# Minibinder design against an ARC6/PARC6 family protein

The target is an ARC6/PARC6 family protein from Romeriopsis navalis, possibly a single domain of it.

Target sequence: MNKATAQNVLQFWFAAKKAAFGPSHNTTKLAEILTEPRLSDWRSESIGAKQEALIIAYEHEMEVRAVEVDPDNPDQATITAFVREQRTYTKEDSPIDDRTDELVLNYSVVREAGQWKIKNW

Starting binder sequence: MPRSAIEILLKAARGPKAARETYSGLSPEEQEAVRAALARRGDDPALLDILKEKAKDPNFDMREYILEEYEKHGKPLGFLYMLLNPH

Nothing here was measured at the bench; all structures and outcomes are computed predictions.

## Isoleucine 6 to glutamate, glutamate 32 to alanine

Ile6, in the binder's first helix, lies against the target's Glu52, Leu54, Lys91 and Ile96. Binder Glu32, in the third helix, has no lasting contact.

The pair is predicted to be advantageous and becomes the running best. Glu6 still touches Leu54 and forms a salt bridge with Lys91, though it sits near the like charge of Glu52, and binder Phe79 loses touch with that residue. Ala32 makes no steady contact, so the bridge is the likelier source of the gain, although neither change is tried alone.

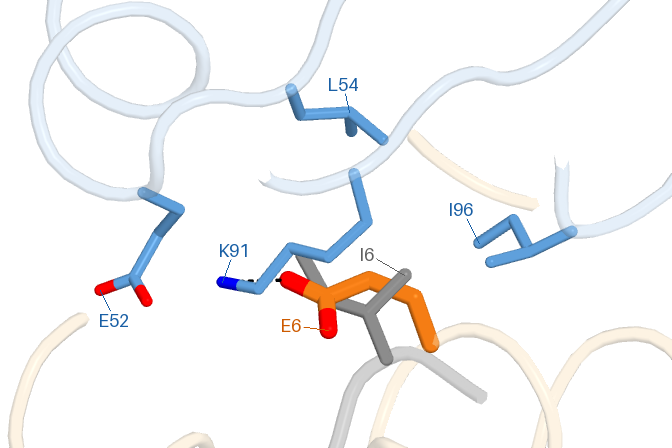
Isoleucine 6 to glutamate, with the old side chain gray, the new one orange, and target Glu52, Leu54, Lys91 and Ile96 blue. Dashes in these pictures mark polar contacts in a single prediction; only those that persist from model to model count as bonds in the text.

## Glutamate 6 to tryptophan, proline 76 to histidine

Binder Glu6 pairs with the target's Lys91, while Pro76, in a binder loop, grazes target Asp41.

This design is predicted to be severely damaging, with no reliable placement of the binder. Tryptophan gives up the charge pair and may be too bulky here, though His76 could share the blame.

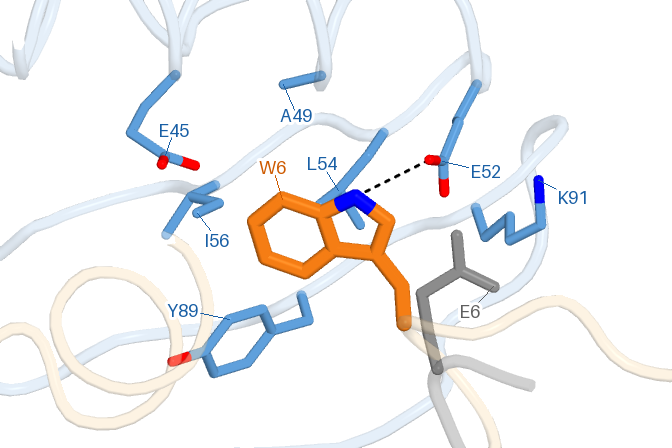
Glutamate 6 to tryptophan, among target Glu52, Leu54, Tyr89 and Lys91.

## Arginine 41 to lysine, leucine 77 to lysine

Arg41, in the binder's third helix, rests against target Gly48 and Glu52. The binder's loop residue Leu77 touches target Asp41.

The lysines are predicted to be damaging and are not kept. Lys41 stays beside Glu52 and hydrogen bonds to the Gly48 backbone. Lys77 still meets Asp41 but brings its positive charge close to target Arg38, a plausible cost.

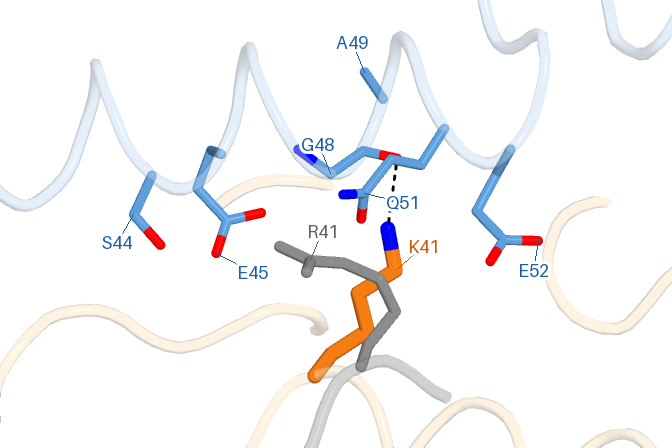
Arginine 41 to lysine, near target Glu45, Gly48 and Glu52.

## Arginine 14 to glycine, arginine 63 to methionine

Binder Arg14, in the first helix, forms a salt bridge with target Asp97 and a hydrogen bond to the Asp98 backbone, despite nearby Arg99. Arg63, in the fifth helix, just reaches target Asp101.

Replacing both is predicted to be highly damaging, and the complex becomes uncertain. Two positive charges disappear from beside aspartates, and glycine may also loosen the helix.

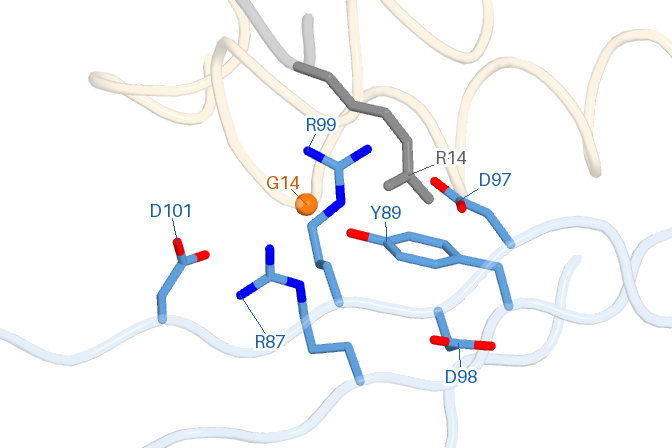
Arginine 14 to glycine, overlaid on the earlier pose beside target Asp97, Asp98 and Arg99.

## Glutamate 6 to arginine, leucine 10 to phenylalanine

Binder Glu6 bridges to target Lys91. One turn along, Leu10 nestles against target Tyr89, Ile96 and Asp97, with a backbone hydrogen bond to Arg99.

The changes are predicted to be very damaging, leaving no dependable binding mode. Arginine would face Lys91 with the same charge, and phenylalanine may overfill the leucine's space.

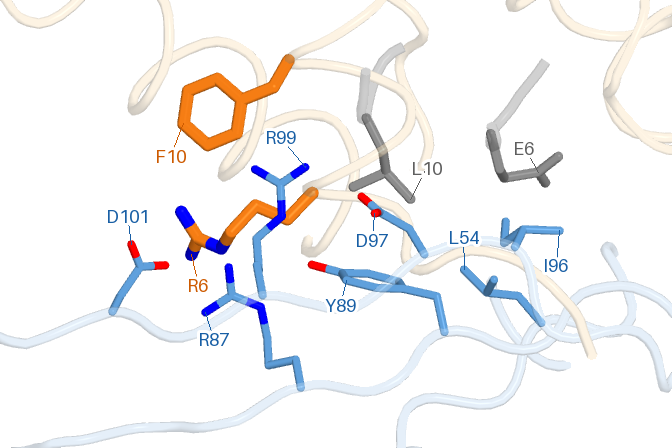
Glutamate 6 to arginine and leucine 10 to phenylalanine, overlaid on the earlier pose near target Leu54, Tyr89, Ile96 and Asp97.

## Glutamate 7 to proline, arginine 40 to glycine

In the binder's first helix Glu7 leans on target Ile96; in the third, Arg40 forms a salt bridge with target Glu52.

This combination is predicted to be strongly damaging, with no convincing complex. Proline and glycine both tend to destabilize helices, so the cause could be the fold as well as the lost bridge.

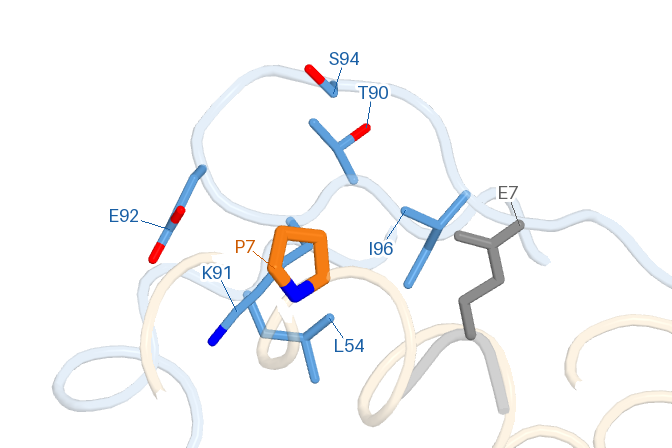
Glutamate 7 to proline, overlaid on the earlier pose near target Lys91 and Ile96.

## Glutamate 6 to asparagine, arginine 40 to glutamine

Binder Glu6 and Arg40 form salt bridges with target Lys91 and Glu52, respectively.

Swapping them for amides is predicted to be severely damaging, and the binder's position becomes unclear. Both replacements can hydrogen bond, which suggests that charge or reach matters at one or both sites.

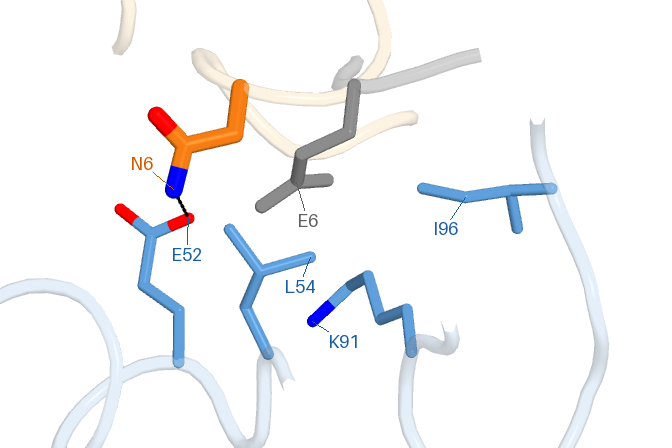
Glutamate 6 to asparagine, with target Glu52, Leu54, Lys91 and Ile96.

## Glutamate 6 to serine, arginine 14 to leucine

These residues tie the binder's first helix to the target, Glu6 through Lys91 and Arg14 through Asp97.

The design is predicted to be highly damaging and yields no trustworthy interface. Neither serine nor leucine can form a salt bridge, so the helix probably loses its hold at both ends.

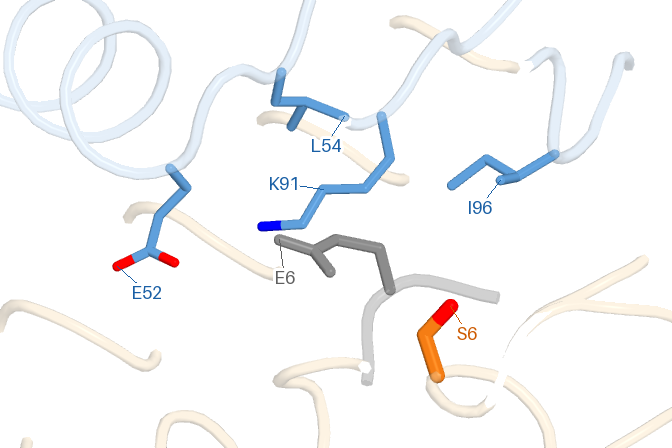
Glutamate 6 to serine, overlaid on the earlier pose beside target Glu52, Leu54 and Lys91.

## Glutamate 6 to glutamine, phenylalanine 79 to asparagine

Binder Glu6 contacts target Leu54 and Lys91. Phe79, in the sixth helix, only brushes target Glu45.

Together the changes are predicted to be very damaging, with no settled docking. Glutamine keeps glutamate's shape without its charge, which points toward the Lys91 bridge, but losing the aromatic ring at 79 might also disturb the binder's own core.

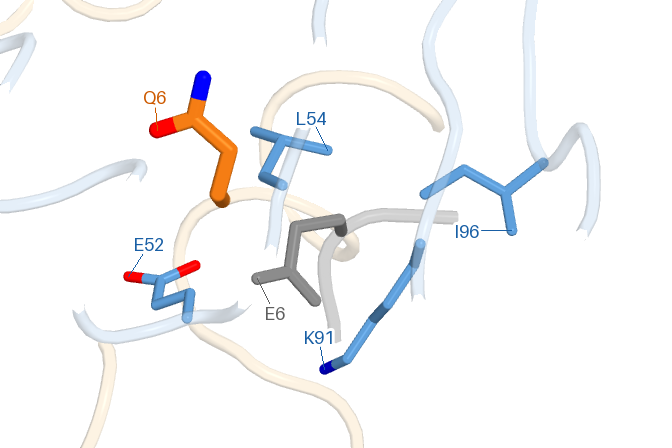
Glutamate 6 to glutamine, with target Glu52, Leu54, Lys91 and Ile96.

## Methionine 62 to leucine, methionine 82 to alanine

Binder Met62, in the fifth helix, has no persistent target contact. Met82, in the sixth, lies against target Glu45 and Leu54.

The pair is predicted to be damaging, so both methionines stay. Leu62 remains out of contact, and Ala82 touches Glu45 but no longer Leu54. Binder Tyr70 gains a contact with target Arg38, yet the small alanine probably leaves hydrophobic surface uncovered.

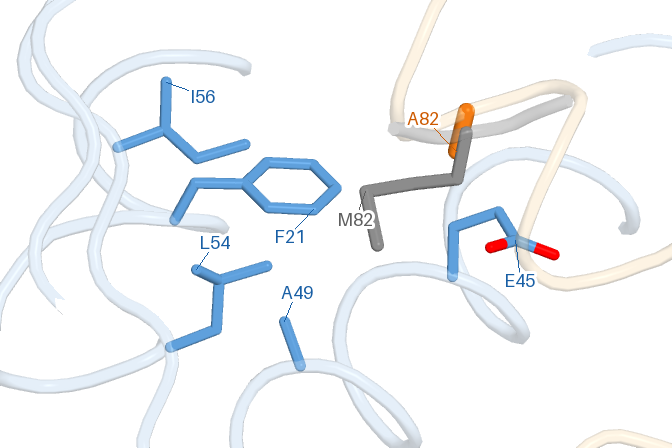
Methionine 82 to alanine, facing target Phe21, Glu45, Leu54 and Ile56.

## Arginine 40 to asparagine, arginine 41 to tyrosine

Both binder arginines meet the target's Glu52, Arg40 through a salt bridge, and Arg41 also touches Gly48.

Their replacement is predicted to be strongly damaging; the binder cannot be placed with confidence. The likely reason is that this stretch of helix no longer offers positive charge to an acidic patch.

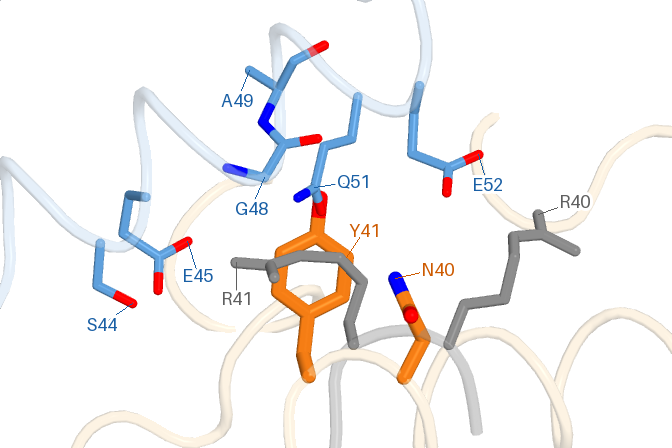
Arginine 41 to tyrosine and arginine 40 to asparagine, opposite target Glu45, Gly48 and Glu52.

## Arginine 41 to aspartate, asparagine 85 to leucine

Binder Arg41 lies over target Gly48 and Glu52, while Asn85, in the sixth helix, skims target Trp42.

This design is predicted to be severely damaging and has no well-defined complex. An aspartate near the target's Glu45 and Glu52 would probably be repelled, though the leucine's share is unknown.

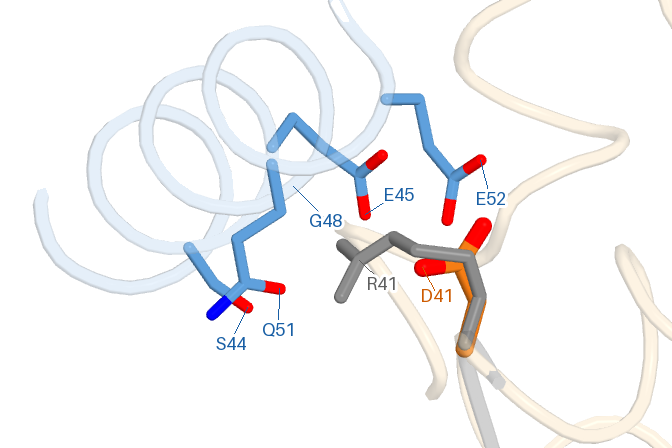
Arginine 41 to aspartate, overlaid on the earlier pose near target Glu45, Gly48 and Glu52.

## Alanine 13 to glutamine, arginine 41 to serine

Ala13, in the binder's first helix, makes glancing contact with target Arg99, and binder Arg41 reaches Gly48 and Glu52.

The changes are predicted to be damaging and are dropped. Gln13 still only grazes Arg99, and Ser41 has no steady contact. Binder Met82 picks up target Ala49, but Leu83 no longer rests on target Tyr89. Like the other replacements at 41, this suggests that the site favors arginine's length and charge.

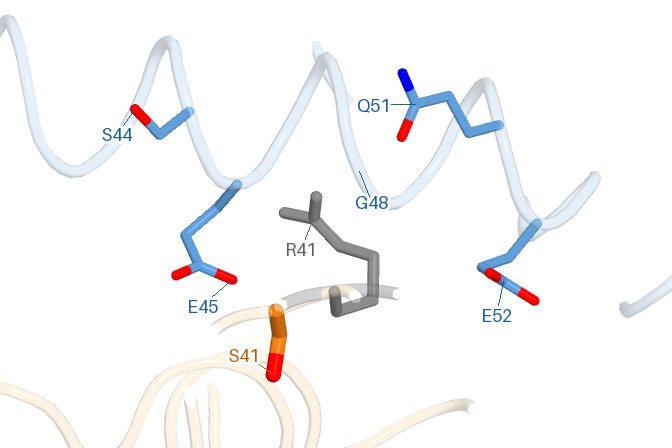
Arginine 41 to serine, opposite target Glu45, Gly48 and Glu52.

## Glutamate 6 to valine, tyrosine 81 to alanine

Binder Glu6 pairs with target Lys91, and Tyr81, in the sixth helix, lightly touches target Arg38.

The result is predicted to be highly damaging, without a credible docked structure. Valine cannot make the bridge, but the starting design docked with the similar isoleucine there, so losing the tyrosine may matter too.

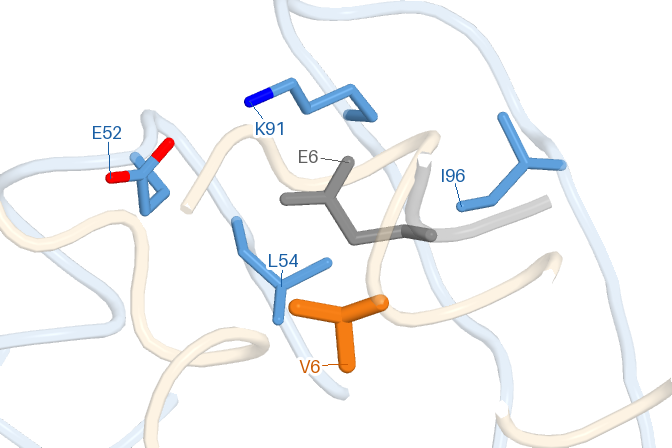
Glutamate 6 to valine, overlaid on the earlier pose beside target Glu52, Leu54 and Lys91.

## Methionine 82 to phenylalanine, proline 86 to glycine

Binder Met82 contacts target Glu45 and Leu54. Pro86, in the binder's terminal loop, sits against target Asp101.

These changes are predicted to be advantageous, giving a new running best. Phe82 lies against Phe21, Trp42, Glu45 and Ile56, and Gly86 makes a backbone hydrogen bond with target Tyr58. The ring probably fills a hydrophobic pocket that alanine could not, while glycine may let the tail adjust; either could contribute.

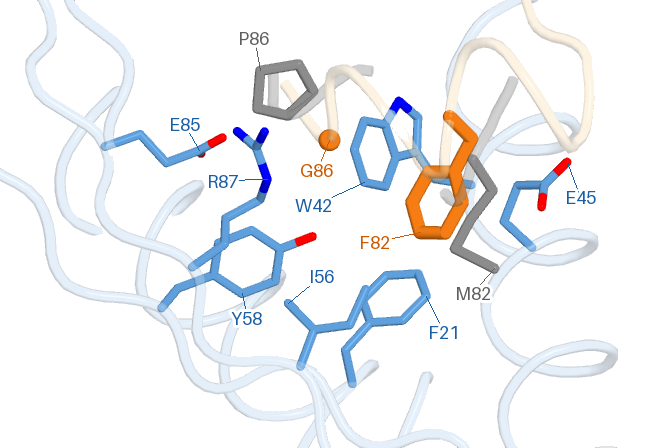
Methionine 82 to phenylalanine and proline 86 to glycine, with target Phe21, Trp42, Glu45, Ile56 and Tyr58.

## Alanine 13 to glycine, alanine 37 to leucine

Binder Ala13 is at the edge of contact with target Arg99, and Ala37, in the third helix, has no stable partner on the target.

The pair is predicted to be advantageous and is carried forward as the running best. Gly13 makes a backbone hydrogen bond with Arg99, and Leu37 reaches target Glu52. Glycine may allow a closer approach than alanine or glutamine, while leucine probably covers the glutamate's aliphatic stem. Their effects cannot be separated.

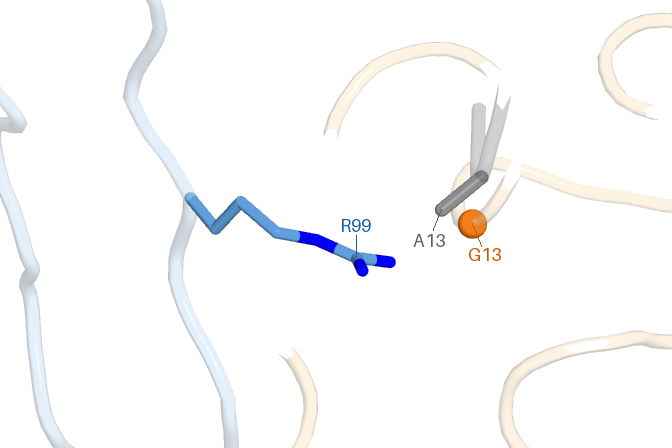
Alanine 13 to glycine, beside target Arg99.

## Serine 4 to lysine, glutamate 6 to glutamine

Ser4, in the binder's opening loop, touches target Lys91, the salt-bridge partner of binder Glu6.

This design is predicted to be very damaging, and no reliable arrangement emerges. Lys91 loses its countercharge and would gain a positive neighbor, a likely source of repulsion.

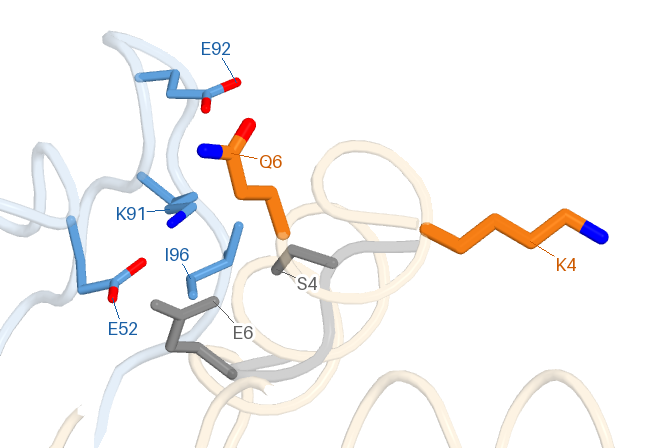
Glutamate 6 to glutamine and serine 4 to lysine, overlaid on the earlier pose near target Glu52, Lys91 and Ile96.

## Tyrosine 23 to leucine, leucine 77 to phenylalanine

Binder Tyr23, in the second helix, has no regular target contact. Leu77 rests on target Asp41 and Trp42, with a backbone hydrogen bond to Asp41.

The changes are predicted to be tolerated, with about the same result, so the running best stands. Leu23 stays out of contact. Phe77 extends to target Glu45, but the backbone bond disappears, as does binder Tyr70's hydrogen bond to target Arg38. Gains and losses may simply cancel.

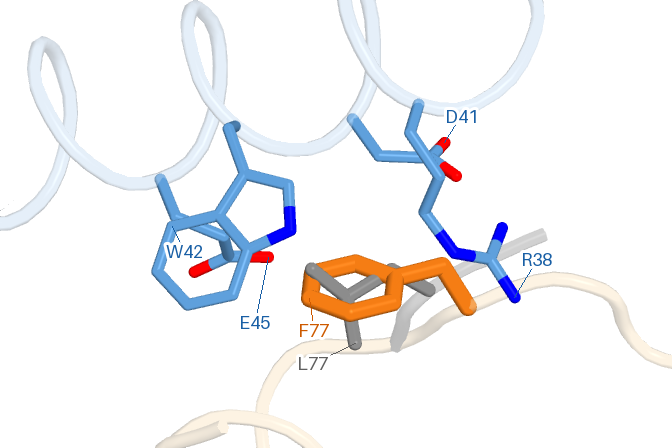
Leucine 77 to phenylalanine, with target Arg38, Asp41, Trp42 and Glu45.

## Glutamate 7 to phenylalanine, leucine 83 to asparagine

Binder Glu7 touches target Ile96. Leu83, in the sixth helix, lies against target Tyr89 and hydrogen bonds to it through the backbone.

The combination is predicted to be strongly damaging, leaving the interface unresolved. Asparagine is probably a poor partner for the tyrosine ring, though the bulk of Phe7 could also interfere.

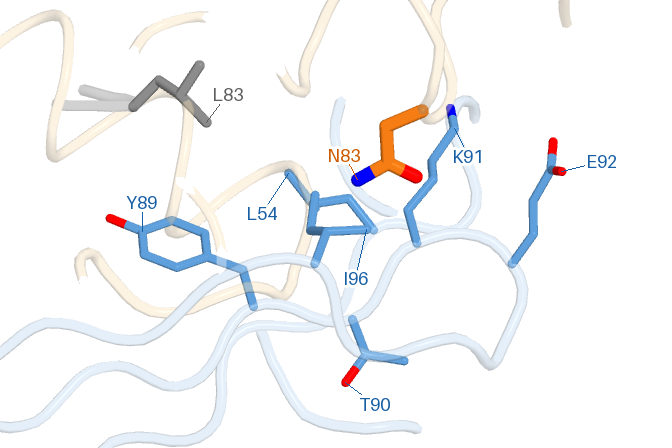
Leucine 83 to asparagine, overlaid on the earlier pose near target Leu54, Tyr89 and Lys91.

## What this target wants from a binder

The best design overall is the one that introduces Gly13 and Leu37, retaining Glu6, Ala32, Phe82 and Gly86. It is predicted to be far better than the start, with a confidently modelled interface.

Final binder sequence: MPRSAEEILLKAGRGPKAARETYSGLSPEEQAAVRALLARRGDDPALLDILKEKAKDPNFDMREYILEEYEKHGKPLGFLYFLLNGH

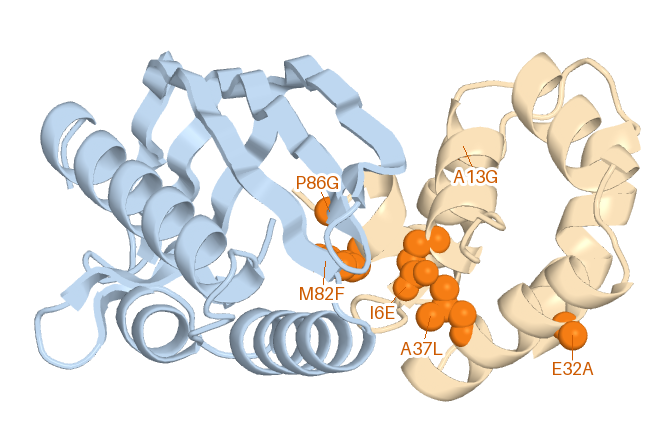
The final complex, with the target pale blue, the binder pale orange, and side chains that differ from the start as orange spheres.

Since changes came in pairs, preferences at single positions are inferences. The predictions favor matched charges: binder Glu6 against target Lys91, and binder arginines at 14, 40, 41 and 63 against target Asp97, Glu52, Glu45 and Asp101, respectively.

They also favor an aromatic ring at binder position 82, against target Phe21, Trp42 and Ile56, and leucines at 10 and 83 against Tyr89. Leucine suits 37, beside target Glu52, and either leucine or phenylalanine serves at 77, beside Trp42. Glycine is favored at 13, where the backbone meets target Arg99, and at 86 in the tail. That end of the binder adds backbone hydrogen bonds from Leu83, Leu84 and His87 to target Tyr89, Arg87 and Trp121.

The predictions argue against removing the salt bridges, placing positive charge near target Lys91 or Arg38, or putting an acid opposite Glu45 and Glu52. They also discourage shrinking binder residue 82, making 83 polar, and putting proline into the first helix.